# Nanobody substitutions against an Actinomycetota ATP-binding protein

The surface that this nanobody (VHH) covered on its target, an ATP-binding protein from Actinomycetota, comprised a helix, a short helical turn, a β-strand and nearby loops. All structures and binding outcomes here were computed predictions, and none was measured.

Target sequence: MEVKIGVTDSPRELVFASAQTPAEVEKLVADALSGEPAVLSLTDEKGRRYLVQSARIAYVEIGAADSRRVGFGVVGSEATR

Starting nanobody: QVQLVESGGGLVQAGGSLRLSCTASGYDFRRLRMAWYRQAPGKERELVAAITGGGNTNYADSVKGRFTISRDNTKNTVSLQMDSLKPEDTAVYYCNALLMNSEKGRLEAFWGQGTQVTVSS

Modelled complex:
Amino acid sequence: MEVKIGVTDSPRELVFASAQTPAEVEKLVADALSGEPAVLSLTDEKGRRYLVQSARIAYVEIGAADSRRVGFGVVGSEATR
Amino acid sequence: QVQLVESGGGLVQAGGSLRLSCTASGYDFRRLRMAWYRQAPGKERELVAAITGGGNTNYADSVKGRFTISRDNTKNTVSLQMDSLKPEDTAVYYCNALLMNSEKGRLEAFWGQGTQVTVSS
């Protein structure tokens, strides 16, 4: 299942295949927004870990197949900017 | 639906201070990551400061040491204390909330109407 993460003040989008279920990823993200973990940690299917400071998360898309970002000023499914 | 109402903007001389406030309703405030963004004319909207429900913060480099974001979970408010203001801080300041929408499998962002901050030299 594909996960995309946007980080504030960064043009780079993190994209990876997660071995976790959508519900597991959703819970980890929700916990990061509430501030319990200072860092969101997600793991891809190869065991690689992706770490994002909770306060720097801009957006997360779970299961998106084809959303690609090019440079600053382009935001996927987030509200208008 | 999250609703955000900003207040506290205005005109101030360089070196002065302002305090912005934003009240959120329509969702469990403790689960919202709150932020302030700003947009000057002709520029892209940029992050100023963010604060998670548990109090973890992030600041833009240009405002570190001068601005302080805080939240009051009992009043459902987030505030931005802006000290040592400079003319380059002139912008419309927007309150922002992020929540995890489990039904859609994505974060949803909500925005206030914006409040003008003008810093004269």

Numbering ran sequentially along each chain, without an antibody scheme. Each mutant was built on and compared with the baseline, the best design up to that point.

## M100→P

M100→P in CDR3 was predicted to diminish binding and was dropped. Neither the starting nanobody nor the mutant could be placed reliably on the target, so contacts offered no explanation. Proline may have restricted the loop's shape.

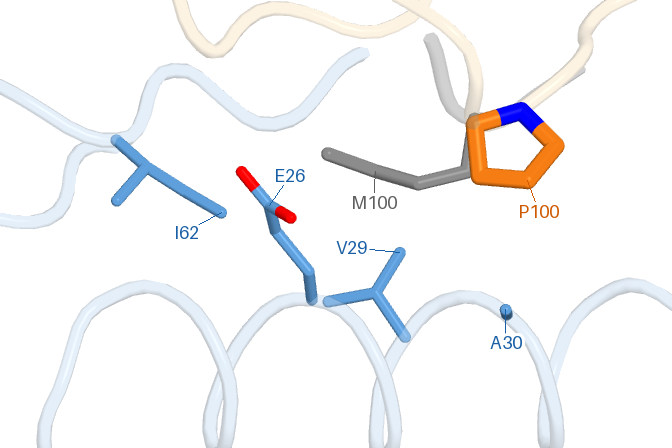
M100→P near target E26, V29 and A30, with the old side chain gray, the new one orange and target residues blue. Dashes in these pictures mark polar contacts in a single prediction; some don't hold up in repeat predictions, and the text doesn't count them.

## L107→K

Diminished binding was predicted for L107→K in CDR3, so the starting design remained the baseline. The substitution put a charge in place of a hydrophobic side chain, but the binding mode was uncertain both before and after.

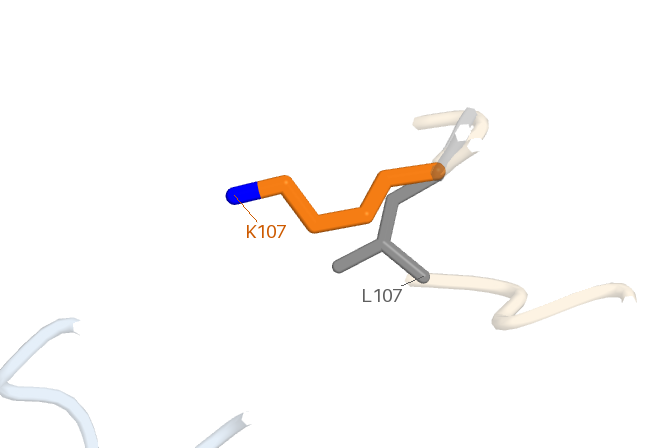
L107→K with the old binder laid onto the new pose, and no target residue near enough to draw.

## R31→S, T57→Y, N58→F and A109→L

Together, R31→S, T57→Y, N58→F and A109→L left predicted binding about the same and were not kept. The baseline had no dependable contacts for comparison. In the mutant, CDR1 S31 grazed target L33 and S34, while in CDR2, Y57 brushed target A55 and F58 rested against target R56. CDR3 L109 found no consistent partner.

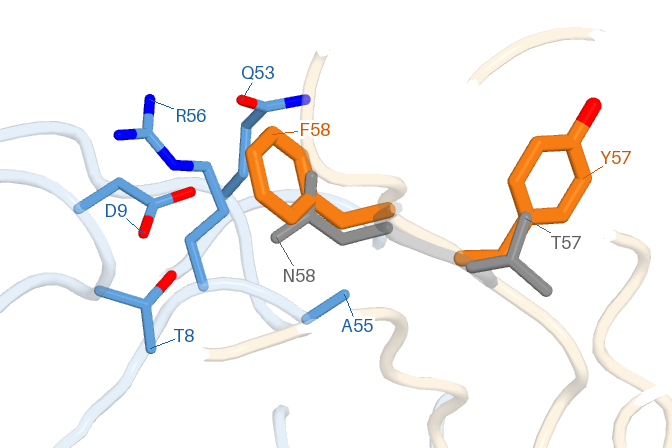
N58→F and T57→Y with target T8, D9, A55 and R56.

## R106→V

R106→V made little difference to predicted binding, and the baseline stood. It removed a positive charge from CDR3, but the nanobody still lacked a well-defined position on the target.

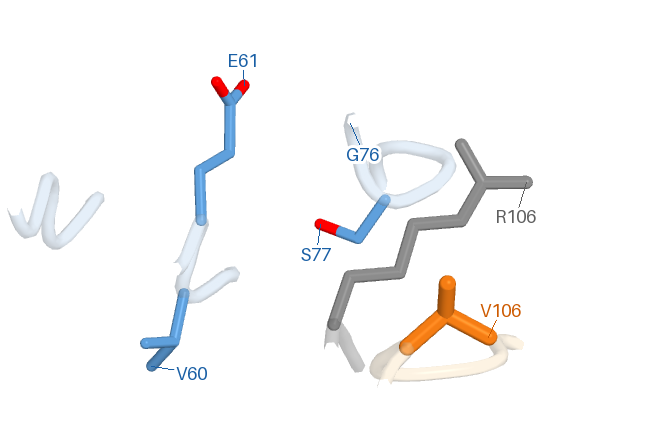
R106→V with target V60 and E61.

## R31→Y, N56→G, L99→K and K104→L

The combination of R31→Y, N56→G, L99→K and K104→L was predicted to boost binding and became the baseline. The nanobody now took up a defined position, with CDR1 Y31 lying against target S34 at the end of the helix. CDR2 G56 only skimmed target A55. In CDR3, K99 grazed target L33 and L104 made no lasting contact. No single substitution could be credited.

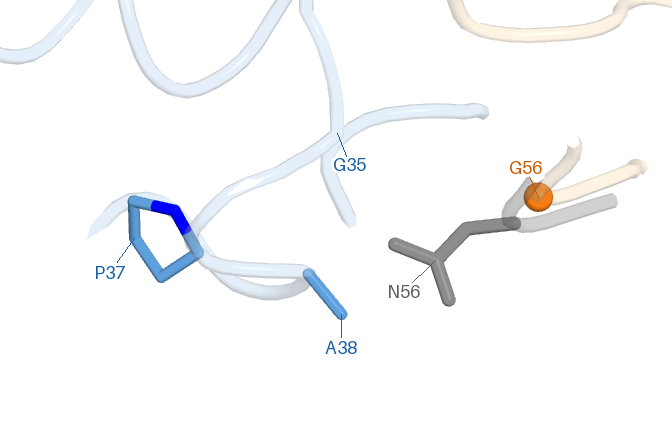
N56→G with target G35, P37 and A38.

## G53→I

G53→I in CDR2 was predicted to diminish binding sharply and was discarded. The glycine had made a backbone hydrogen bond with the main chain of target L33, whereas the mutant could not be positioned reliably. Such a close approach probably left no room for a branched side chain.

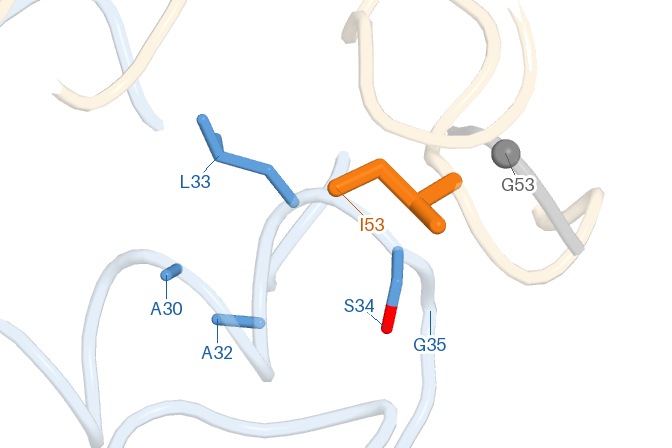
G53→I laid onto the baseline pose, with target A32, L33, S34 and G35.

## Y31→I, G105→L, R106→V and L107→E

Predicted binding was greatly diminished by Y31→I, G105→L, R106→V and L107→E, and none was retained. Binder Y31 had contacted target S34. In CDR3, G105 and L107 had formed backbone hydrogen bonds with target I62 and V60, with binder R106 against target E61. The mutant had no clear binding mode. Glutamate plausibly suited the leucine's nonpolar site poorly, though its effect was not isolated.

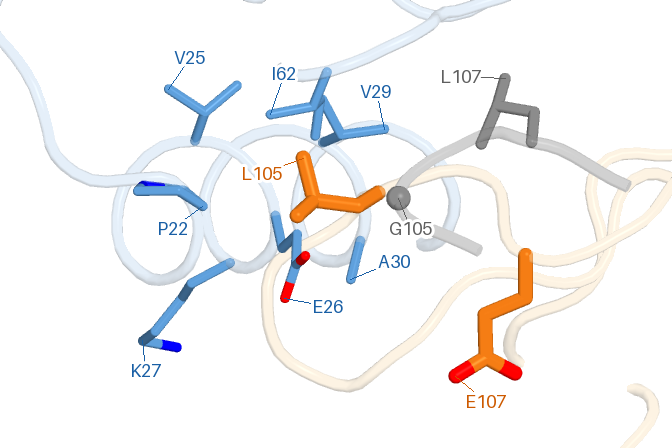
G105→L and L107→E laid onto the baseline pose, with target E26, V29 and I62.

## L107→Y

On its own, L107→Y was predicted to diminish binding severely, so leucine stayed. It had nestled against target V29, Y59 and V60, between helix and strand. The mutant's placement was uncertain, perhaps because the longer, rigid tyrosine could not fit while preserving the backbone bond to target V60.

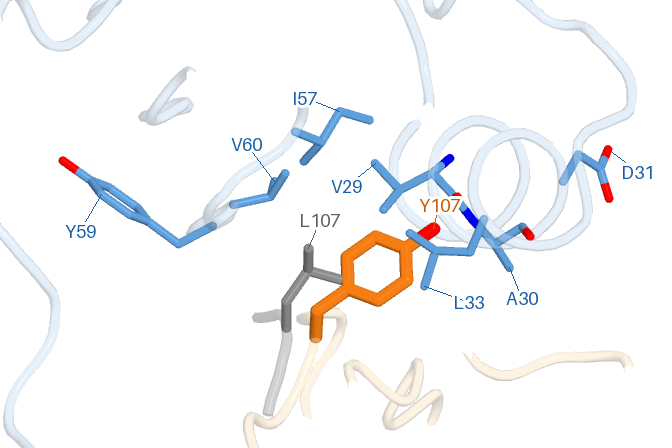
L107→Y laid onto the baseline pose, with target V29, L33, Y59 and V60.

## R30→Y, G53→A, T57→S and L98→Y

The mutant carrying R30→Y, G53→A, T57→S and L98→Y had diminished predicted binding and was set aside. Binder R30, T57 and L98 had touched the target only lightly, while G53 had hydrogen-bonded to target L33. No reliable arrangement emerged afterwards. Crowding by the alanine methyl was one possible cause among the combined changes.

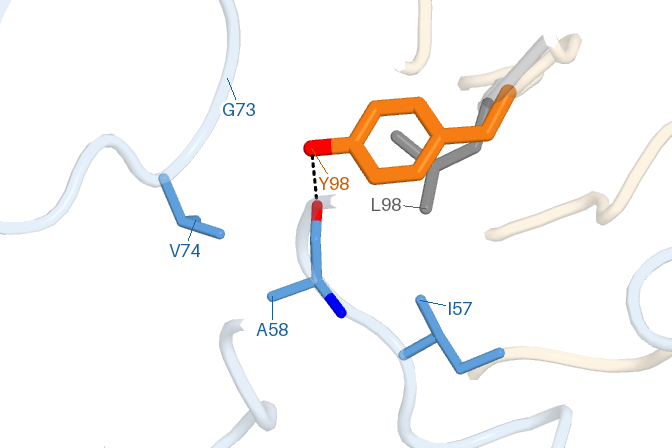
L98→Y with target I57, A58, G73 and V74.

## M100→W

M100→W was predicted to diminish binding and was not adopted. Methionine had lain along the target helix at E26, V29 and A30, and the mutant had no settled position. A flexible chain probably followed this surface better than a broad indole ring.

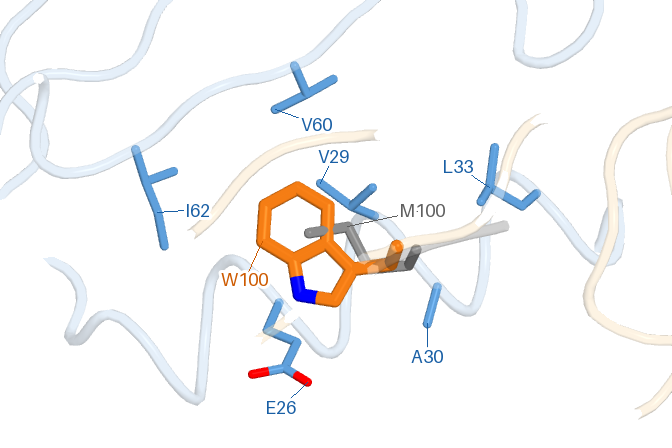
M100→W with target E26, V29, A30 and L33.

## T52→W

With T52→W in CDR2, predicted binding diminished and the baseline held. Threonine had sat against target S54 and A55 in the helical turn. The mutant could not be placed with confidence, suggesting that tryptophan was too bulky there.

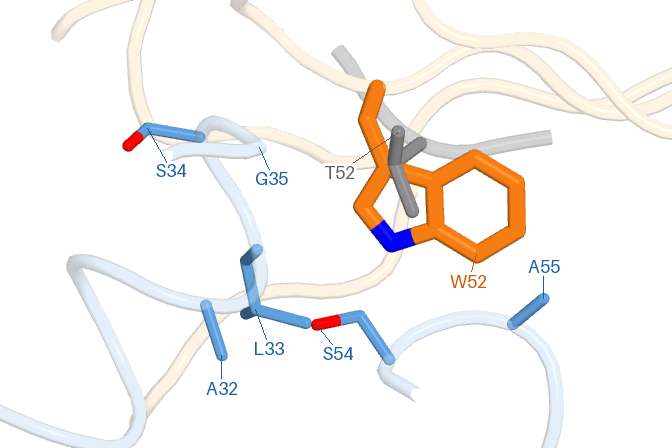
T52→W with target L33, G35, S54 and A55.

## N58→H

A boost in binding was predicted for N58→H in CDR2, which entered the baseline. Asparagine had hydrogen-bonded to target T8 and contacted target A55 and R56, whereas histidine kept only the R56 contact. Its ring may have lain more favorably against the arginine, but the contacts alone did not explain the gain.

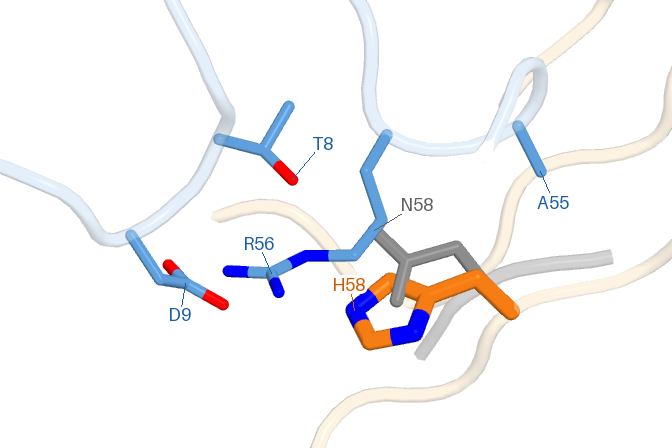
N58→H with target T8, D9, A55 and R56.

## L107→W

L107→W was predicted to diminish binding greatly and was rejected. Leucine had fitted among target V29, L33, Y59 and V60, while the mutant lacked a dependable binding mode. As with tyrosine, the result suggested a site too tight for a large aromatic group.

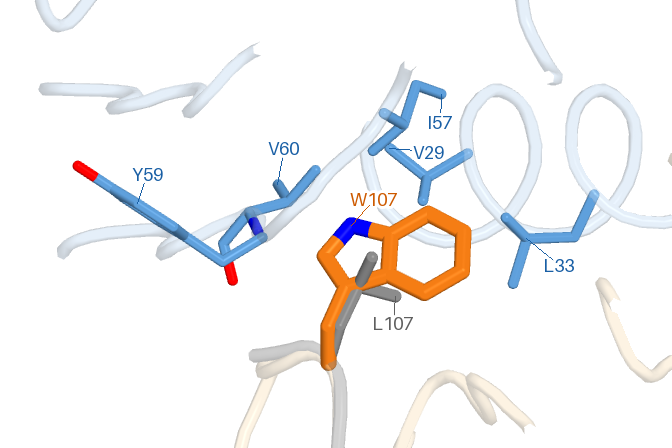
L107→W laid onto the baseline pose, with target V29, L33, Y59 and V60.

## R33→L

R33→L in CDR1 was predicted to boost binding substantially and was carried forward. Arginine had contacted target L33 and hydrogen-bonded to the backbone of target A55 and I57. Leucine gave up those bonds and settled against target L33 and I57. Elsewhere, binder Y31 gained contact with target A30, and binder H58 with target A55. A compact hydrophobic side chain probably suited this patch better than a long, charged one that was costly to bury.

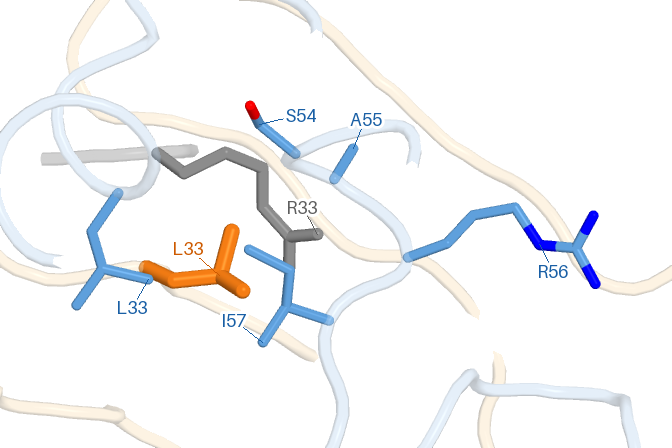
Binder R33→L with target L33, A55 and I57.

## T52→H, G53→T, N96→D and S102→T

As a group, T52→H, G53→T, N96→D and S102→T strongly diminished predicted binding and were dropped. Binder T52 had contacted target G35, S54 and A55, and binder G53 and S102 had hydrogen-bonded to target L33 and E26, respectively. Binder N96 had no regular partner. The mutant's position was unresolved. Crowding in CDR2 would fit earlier results, but the effects could not be separated.

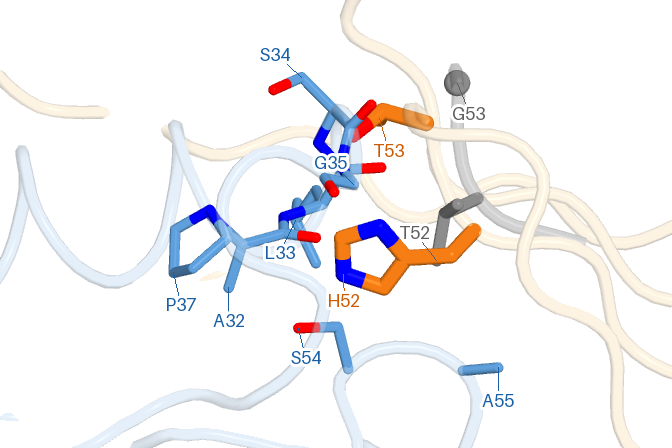
T52→H and G53→T laid onto the baseline pose, with target L33, G35, S54 and A55.

## M100→N

M100→N was predicted to diminish binding steeply, so methionine remained. Its contacts with target E26, V29 and A30 gave way to an uncertain placement. The shorter, polar asparagine probably could not cover this largely nonpolar stretch of helix.

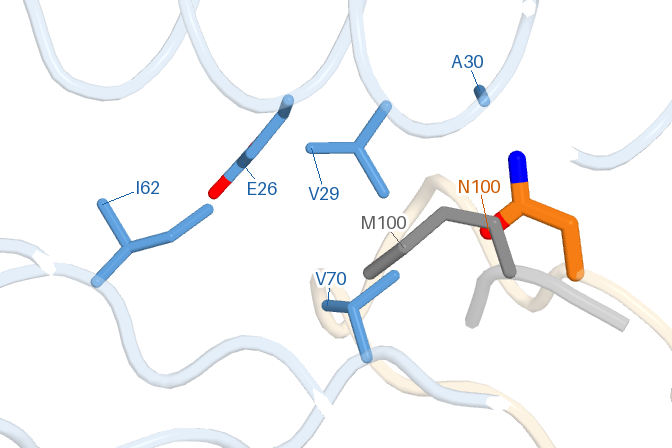
M100→N with target E26, V29, A30 and I62.

## R106→D

For R106→D, the prediction was greatly diminished binding, and arginine stayed. It had rested against target E61, and the mutant had no well-defined position. Repulsion between aspartate and that glutamate was a plausible cause. Uncharged valine had been tolerated earlier, although in a design without a clear binding mode.

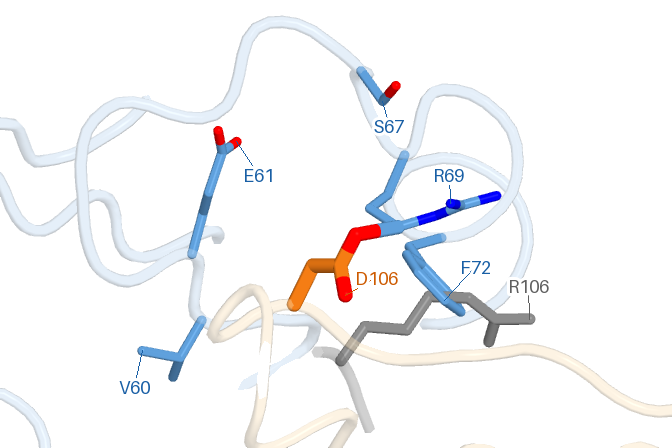
R106→D with target V60, E61 and R69.

## T52→V

T52→V left predicted binding essentially unchanged and did not enter the baseline. Valine kept threonine's contacts with target G35, S54 and A55 and added target L33, while binder L107 lost touch with target V29. Size therefore seemed to matter more here than the hydroxyl group.

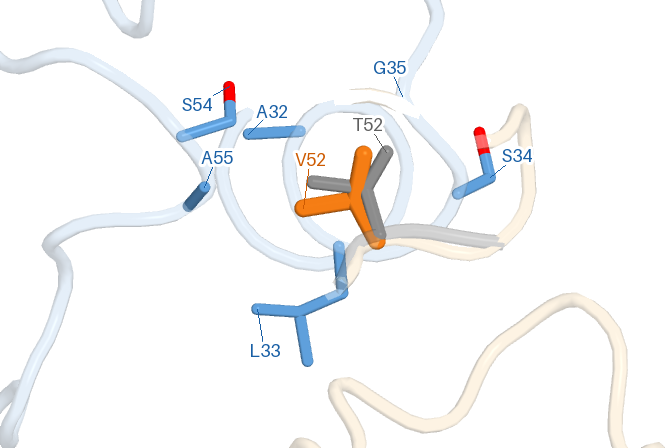
T52→V with target L33, G35, S54 and A55.

## The best design: R31→Y, R33→L, N56→G, N58→H, L99→K and K104→L

The baseline reached with R33→L was the best design overall. Its accumulated substitutions were predicted to boost binding greatly over the start, and its interface was modelled with confidence.

Final sequence: QVQLVESGGGLVQAGGSLRLSCTASGYDFRYLLMAWYRQAPGKERELVAAITGGGGTHYADSVKGRFTISRDNTKNTVSLQMDSLKPEDTAVYYCNALKMNSELGRLEAFWGQGTQVTVSS

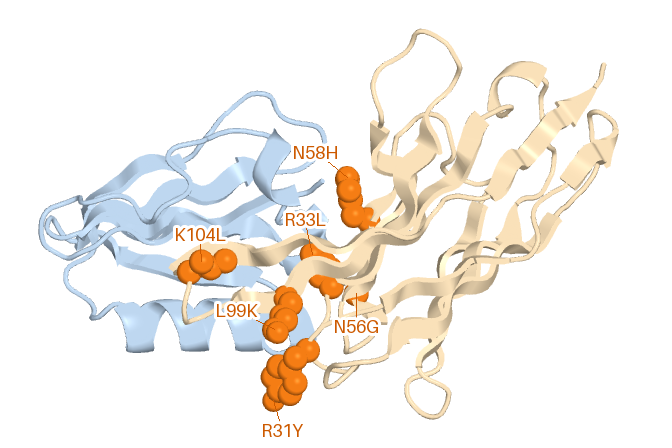
The whole final complex, with the target pale blue, the binder pale orange and side chains that differ from the start as orange spheres.

## What the predictions favored for this target

The predictions favored moderately sized hydrophobic side chains over the target's helix and strand. Binder L107 met target V29, L33, Y59 and V60, binder L33 met target L33 and I57, and binder M100 covered target E26, V29 and A30.

Backbone hydrogen bonds framed this core, joining binder G105 and L107 to target I62 and V60, and binder G53 and G54 to target L33 and S34. In CDR2, this went with glycine at 53 and a small branched residue, threonine or valine, at 52. Around the rim, binder H58 lay against target A55 and R56 and hydrogen-bonded to target D9 in the final model. Binder Y31 met target A30 and S34, binder S102 hydrogen-bonded to target E26, and binder R106 lay against target E61.

On the binder, the predictions disfavored arginine at 33, tryptophan at 52, aspartate at 106, large aromatics or lysine at 107, and proline, tryptophan or asparagine at 100. Every mutant that replaced G53 also fared worse, though only isoleucine was tested alone.